The target is reactive intermediate/imine deaminase from Pseudomonadota, possibly a single domain of it.

Target sequence: MTSILRHNLPGMPPSVSPSSHAVEADGLVFLTGQFGRDLHDPEAPLPDGIAAQTRRTLQNMRSVLADLGLDMRNVVSVRVFLTEFKRDYGEMNQAYAEFFEVDHRPTRTCVGVTQLVRDALVEIDCIAKR

Starting minibinder sequence: GNYSASIKATITEEEKKAMMDALDKMAELGLAKVKRYDDEDMKFTAYIISENELLGDDKHQNLLVIKFYKDKNGKPVVTATFISVEKN

Here is the predicted structure of the unmutated complex.
Amino acid sequence: MTSILRHNLPGMPPSVSPSSHAVEADGLVFLTGQFGRDLHDPEAPLPDGIAAQTRRTLQNMRSVLADLGLDMRNVVSVRVFLTEFKRDYGEMNQAYAEFFEVDHRPTRTCVGVTQLVRDALVEIDCIAKR
Amino acid sequence: GNYSASIKATITEEEKKAMMDALDKMAELGLAKVKRYDDEDMKFTAYIISENELLGDDKHQNLLVIKFYKDKNGKPVVTATFISVEKN
């Protein structure tokens, strides 16, 4: 029988949505989507541009993983959501590649969406394996 | 069953140094299985401690994650997250 851990991490700012920071079951860890907010000053404006927002989004994801004793090599599945797909896909990929070693790349789906919270350019979620 | 608990505390620079020195010493002396991770971009240090390496408890994977960072006012903060999951 599988039990479920709902992680609400005290070092993270409150969720902008009614969600846990991560949910864990059977060695799989599901992270709530991150965007380019400053975790230490969440009211600050988002960084300008897709490259900076992508880096901050993935840095935020890495910080959540670290609170759980995990790193980017544990990530097995990623979803990327872009509000300006055609304009931003190339620069997003360049920033994204900085965070995953070639031999540890997770699966990925990337789609365009109408809008994201706080008018973010990008949101990213993932599933990790402990 | 599975269990998780977390705490967060504001500490002094002296307390931070003492805690980090102790964790680094534990790793150096082999008193626990300790991994240290420094994130230069997000400016934190995390210690991942495996406390459950003893005989007779091979049914659980236990982790203690201690993370040091600074809040927006420059004050040191520590979080500790204990995670215990059954290996079955």

All structures and binding outcomes here are computed predictions; none has been measured.

## Step 1: E51L

If the binder carried E51L, would its predicted binding get stronger?

Result: Yes, it is predicted to strengthen, and E51L enters the running best. Neither glutamate nor leucine at this loop position keeps a lasting contact with the target. Elsewhere, binder Q61 settles against target R130, while binder S4 loses its hydrogen bond to target H7. The benefit seems indirect, and the contacts leave its cause unclear.

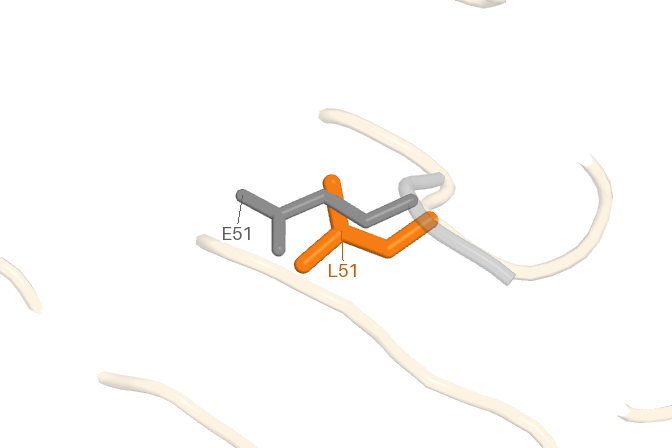
Binder mutation E51L, with the old side chain gray and the new one orange; target residues, blue in close-ups, are too distant to appear here. Only one of the repeated predictions is pictured each time, with dashes for its possible hydrogen bonds; the text counts only contacts that most of the models share.

## Step 2: I48T

Consider I48T. Does it raise, lower or preserve binding?

Result: It preserves predicted binding, so the running best keeps I48. On the binder's third strand, isoleucine and threonine both rest against target G69. Both branch close to the backbone, which may let the smaller, more polar threonine serve equally well.

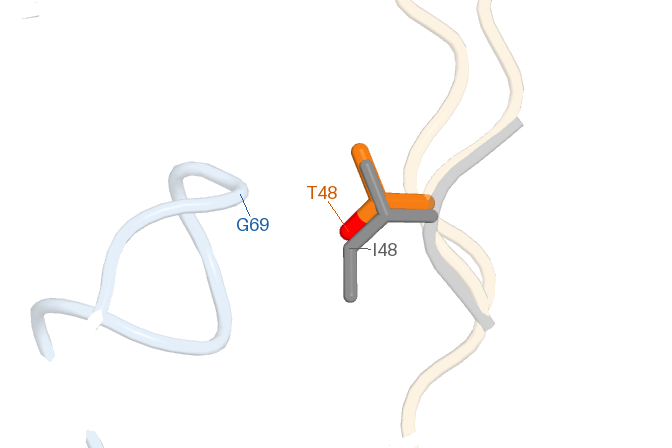
Binder mutation I48T beside target G69.

## Step 3: K70D

Could K70D weaken the interaction with the target?

Result: Unlikely; it is expected to stay similar, and the mutation is not kept. This fourth-strand position only grazes target H40, before and after, which may explain why reversing its charge matters little.

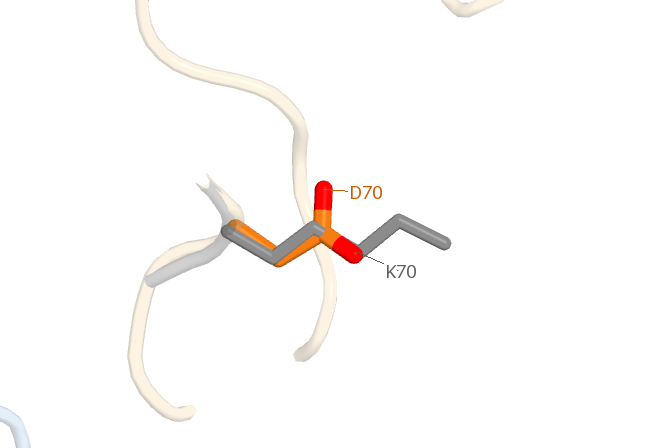
Binder mutation K70D, with no target residue near enough to draw.

## Step 4: Q61M, V65I and K67A

How does binding shift, if at all, with Q61M, V65I and K67A together?

Result: Predicted binding shifts sharply downward, and the running best stands. Before mutation, these fourth-strand residues all meet the target: Q61 lies against target R130, V65 against target D67, and K67 forms a salt bridge with that aspartate and a hydrogen bond to target S63. The variant cannot be placed reliably on the target, so its contacts are unknown. Disturbing so much of one strand may be the problem, but no single mutation can be blamed.

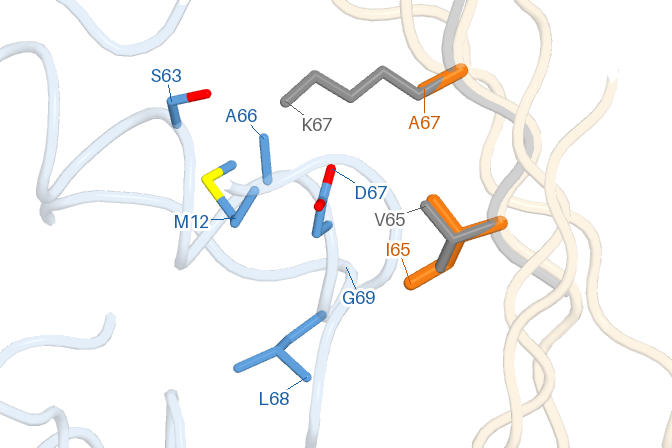
Binder mutations V65I and K67A, overlaid on the earlier design's pose, with target M12, S63, A66, D67, L68 and G69.

## Step 5: K67I

What consequence would you predict for target engagement from K67I?

Result: Probably no change in modelled engagement, and K67 stays. Isoleucine still leans on target D67 but cannot form lysine's salt bridge to it or the hydrogen bond to target S63. Those polar bonds appear dispensable, at least when a sizeable side chain maintains the packing.

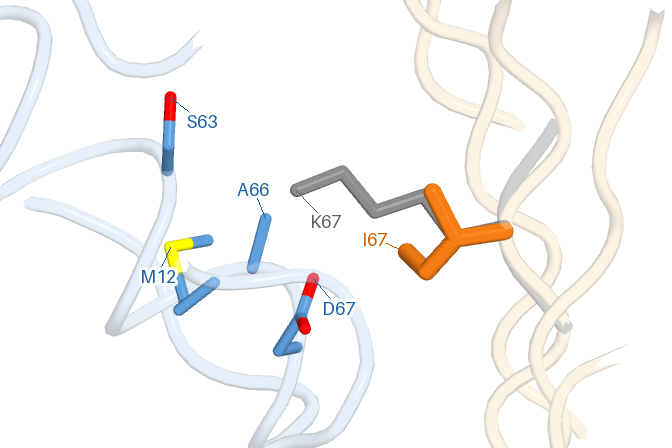
Binder mutation K67I with target M12, S63, A66 and D67.

## Step 6: G1H

If the binder carried G1H, would it bind more strongly?

Result: No, computed binding stays about the same, and G1 remains. The binder's first residue goes from having no stable contact to brushing target S3, apparently too light a touch to matter.

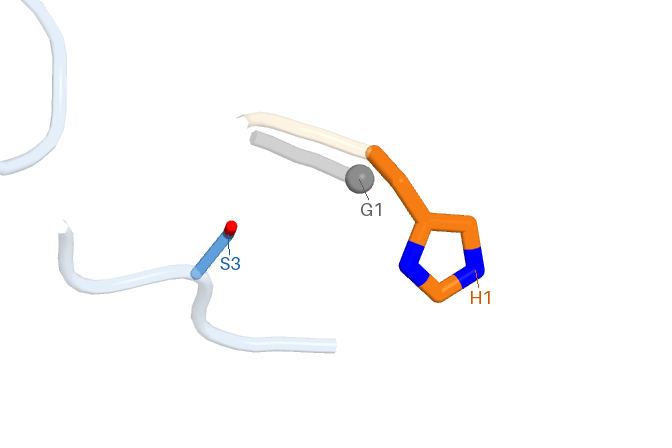
Binder mutation G1H near target S3.

## Step 7: M42T, I83H and N88Y

Consider M42T, I83H and N88Y. Do they raise, lower or preserve binding?

Result: They lower predicted binding greatly, and none is kept. In a binder loop, T42 retains methionine's contact with target Q59, loses target L39 and adds a backbone hydrogen bond with target H40. On the fifth strand, H83 stays against target L68 but exchanges contact with target R130 for a hydrogen bond to the backbone of target D67.

At the binder's end, Y88 lies against target D26 and G27, replacing asparagine's hydrogen bond to the D26 backbone. Binder Q61 also leaves target R130. The new polar bonds may not repay the loss of nonpolar packing, though the individual effects cannot be separated.

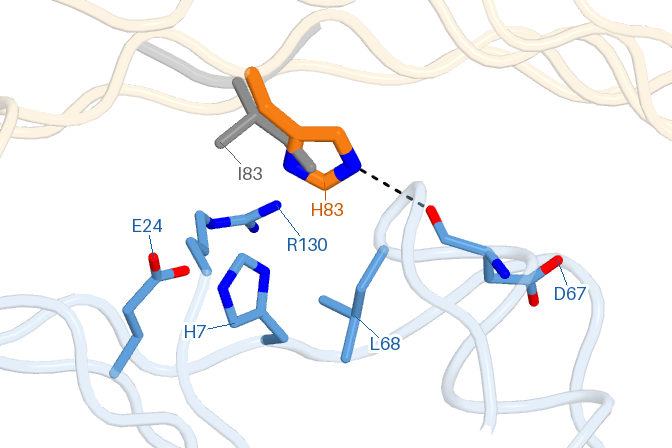
Binder mutation I83H among target H7, E24, D67, L68 and R130.

## Step 8: N88D

Could N88D weaken the interaction?

Result: Unlikely; the prediction stays similar, and the running best keeps N88. Aspartate loses the hydrogen bond to the backbone of target D26 and finds no lasting replacement. This suggests that losing that bond does not by itself explain step 7.

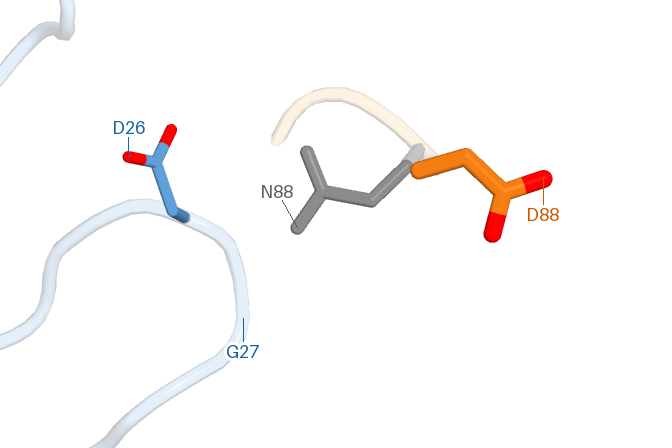
Binder mutation N88D near target D26 and G27.

## Step 9: M42L, A46V and Q61T

Can you tell how binding shifts, if at all, with M42L, A46V and Q61T?

Result: Predicted binding shifts upward, and all three join E51L in the running best. On the third strand, V46 reaches target A66, whereas alanine has no steady partner, and binder Y37 now rests on A66 too. Binder L42 keeps target Q59 but lets go of target L39. Target R130 is only grazed by binder T61 and loses its packing with binder I83.

Fuller nonpolar coverage of A66, a small side chain on a target helix, plausibly outweighs these losses, but no variant isolates A46V.

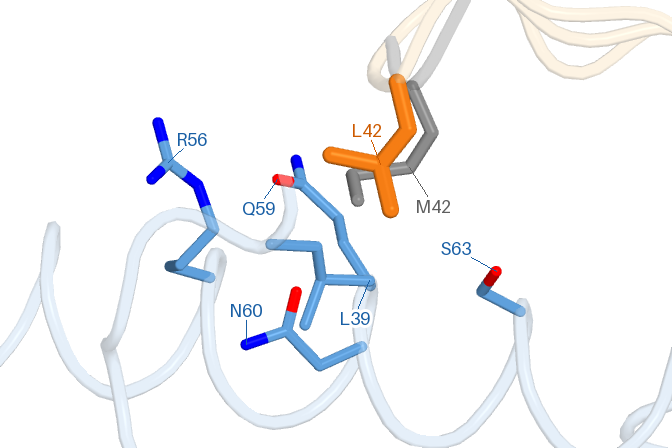
Binder mutation M42L with target L39, R56, Q59, N60 and S63.

## Step 10: S4G, L63M and Y69A

What would you expect S4G, L63M and Y69A to do to target engagement?

Result: Probably weaker engagement, according to the prediction, so all are dropped. On the fourth strand, Y69A removes the ring that lies against target G11 and H40, while M63 merely skims target L68 and R130, as leucine does, plus target G69. On the first strand, S4G loosens the contact with target L5. Binder Y37 also slips off target A66. Lost packing is a likely cause, with each mutation's share unknown.

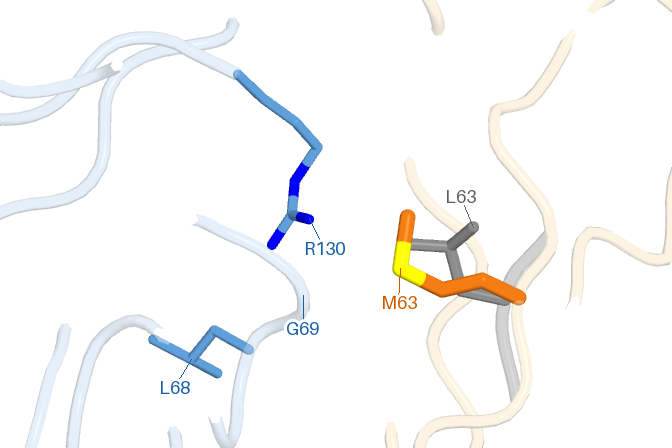
Binder mutation L63M beside target L68, G69 and R130.

## Step 11: K16S

Would binding get stronger if the binder carried K16S?

Result: No, it is predicted to stay about the same, and K16 is retained. The position lies in the binder's first helix, where neither lysine nor serine steadily engages the target.

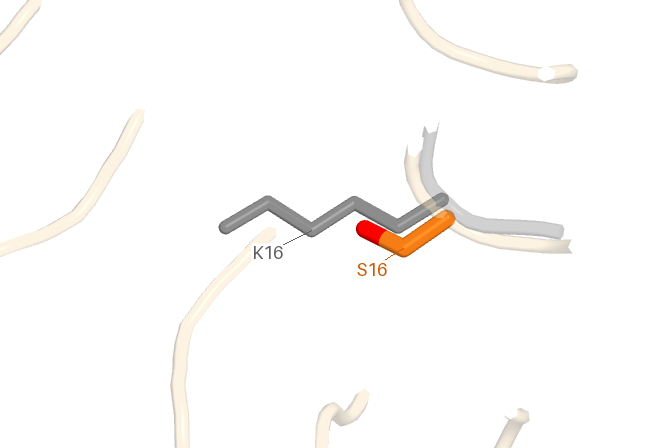
Binder mutation K16S, with no target residue close enough to show.

## Step 12: G1R

Consider G1R. Is binding raised, lowered or preserved?

Result: Modelled binding is preserved, and the running best is unchanged. Glycine lightly touches target T2, while arginine finds no regular partner. As with histidine, a larger side chain at this chain end seems to add nothing.

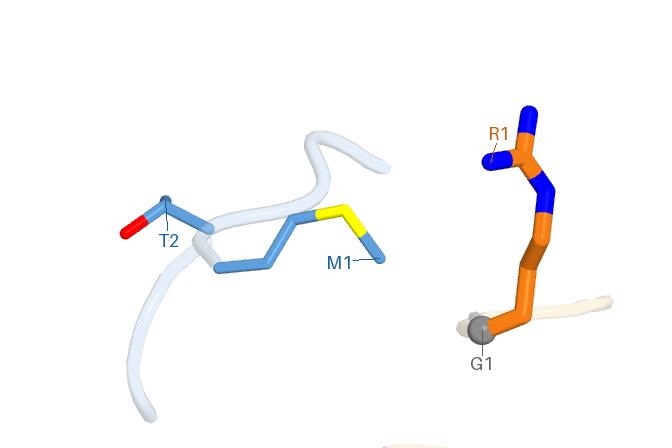
Binder mutation G1R near target M1 and T2.

## Step 13: Y3I, S4I and T79I

Could Y3I, S4I and T79I weaken the interaction?

Result: Yes, they are predicted to weaken it, and none is carried forward. Locally, little is lost: binder position 3 still grazes target L5, I4 keeps L5 and adds target H7, and position 79 on the fifth strand still meets target P10.

Elsewhere, binder N2 loses its hydrogen bond to the backbone of target S3, and binder K8 and V46 lose their packing against target P10 and A66, respectively. The isoleucines may together shift how the sheet sits on the target.

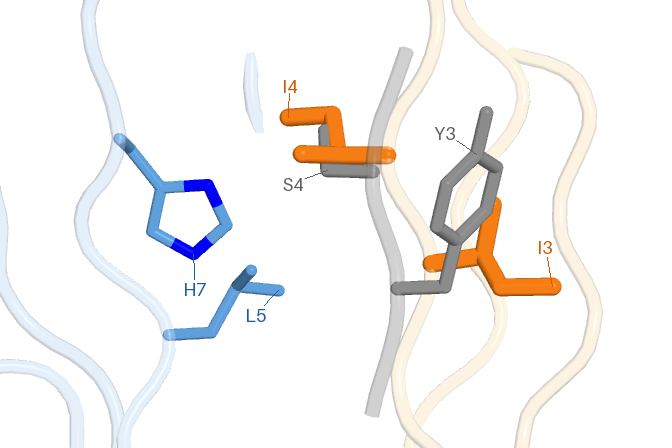
Binder mutations S4I and Y3I with target L5 and H7.

## Step 14: K70A

Which way does binding shift, if at all, with K70A?

Result: Computed binding does not shift appreciably, so K70 stays. Alanine has the same glancing contact with target H40, suggesting that lysine's length and charge contribute little.

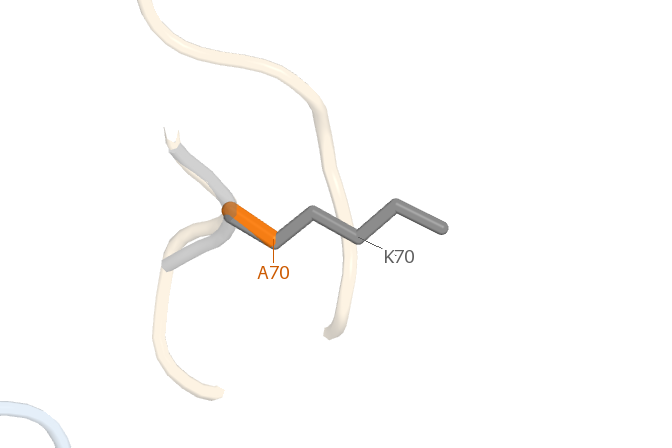
Binder mutation K70A, with no target residue within drawing range.

## Step 15: G1M, N2S and S4N

What do you predict for target engagement with G1M, N2S and S4N?

Result: Probably no change in modelled engagement, and the running best holds. Binder N4 stays against target L5 and adds hydrogen bonds to target H7 and the backbone of target R6. Binder S2 also keeps L5 but lacks asparagine's bond to the backbone of target S3. The binder's first residue brushes target S3 instead of T2. Gains and losses may cancel, or these bonds may offer little over bonding to water.

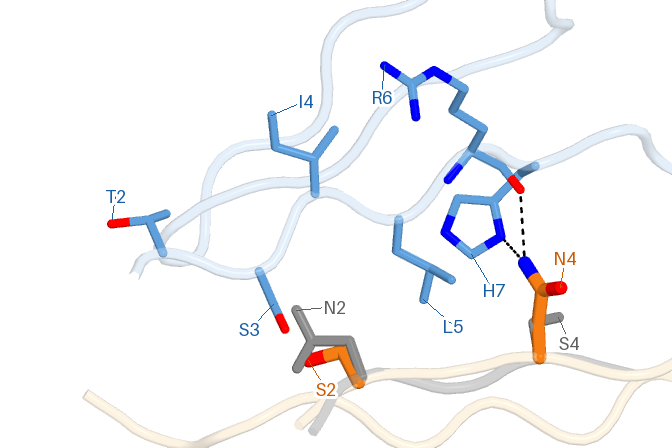
Binder mutations N2S and S4N alongside target T2 through H7.

## Step 16: L63V

If the binder carried L63V, would it hold the target more tightly?

Result: No, expected binding stays about the same, and L63 remains. Valine keeps leucine's faint contact with target R130 but no longer reaches target L68, and binder Y69 comes away from target H40. Neither loss appears costly.

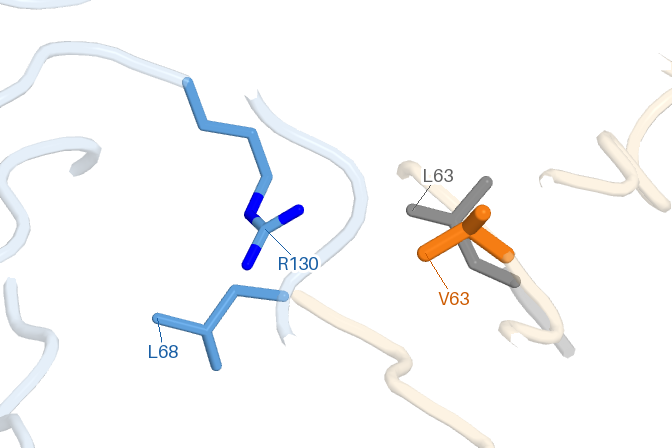
Binder mutation L63V near target L68 and R130.

## Step 17: K70H

Consider K70H. Does it raise, lower or preserve binding?

Result: It preserves predicted binding and is not adopted. Histidine, like lysine, just skims target H40. Binder K72 gains contact with target D41, with no evident benefit.

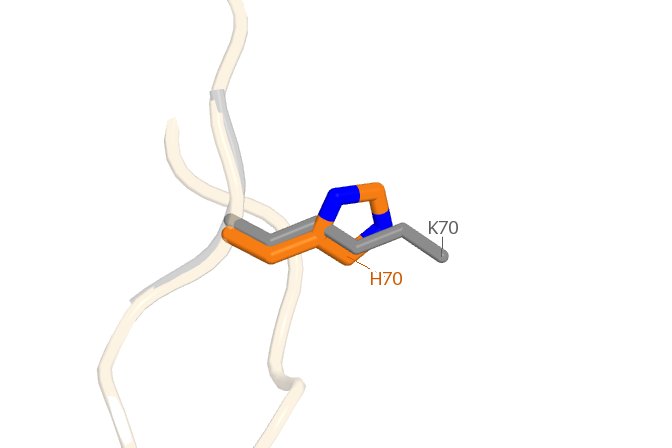
Binder mutation K70H, with no target residue near enough to appear.

## What the predictions favor

The overall best design carries M42L, A46V, E51L and Q61T, and is predicted to bind far better than the start, with a confidently modelled interface.

Final sequence: GNYSASIKATITEEEKKAMMDALDKMAELGLAKVKRYDDEDLKFTVYIISLNELLGDDKHTNLLVIKFYKDKNGKPVVTATFISVEKN

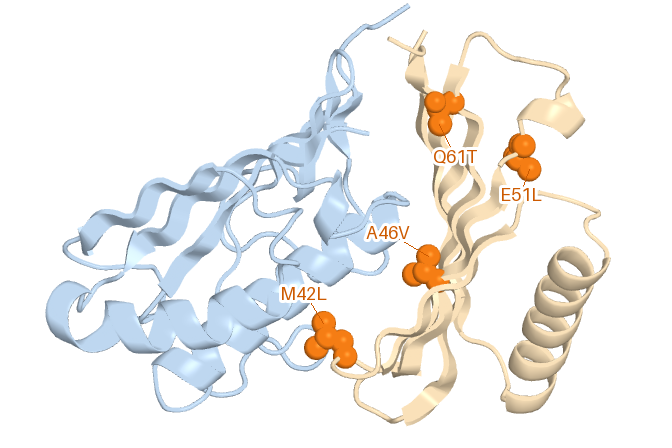
The whole final complex, with the target pale blue, the binder pale orange and side chains that differ from the start as orange spheres.

The predictions favor a binder sheet that covers the target's Q59 to G69 stretch with nonpolar side chains. Binder L42 meets target Q59; binder Y37, F44 and V46 gather around target A66; and binder V65, I83 and I48 cover target D67, L68 and G69, respectively. Acidic binder D39 and D41 pair with target R62, though neither is tested by mutation. Packing seems to suffice at binder position 67, and position 48 accepts threonine.

Along the target's N-terminal stretch, the favored design keeps polar side chains: binder N2 and S4 at target L5, and binder S6, K8 and T79 at target P10. Aromatic binder Y69 covers target G11 and H40. Leucine is favored over glutamate at binder position 51 despite lacking steady contact, while the changes tried alone at binder positions 1, 16, 63, 70 and 88 make little difference.

The combinations to avoid, on these predictions, are Q61M with V65I and K67A, and M42T with I83H and N88Y. Less severely, the predictions disfavor the set that trims binder S4 and Y69, and the set that places isoleucine at binder positions 3, 4 and 79. Overall, they appear to favor well-fitted packing over extra hydrogen bonds.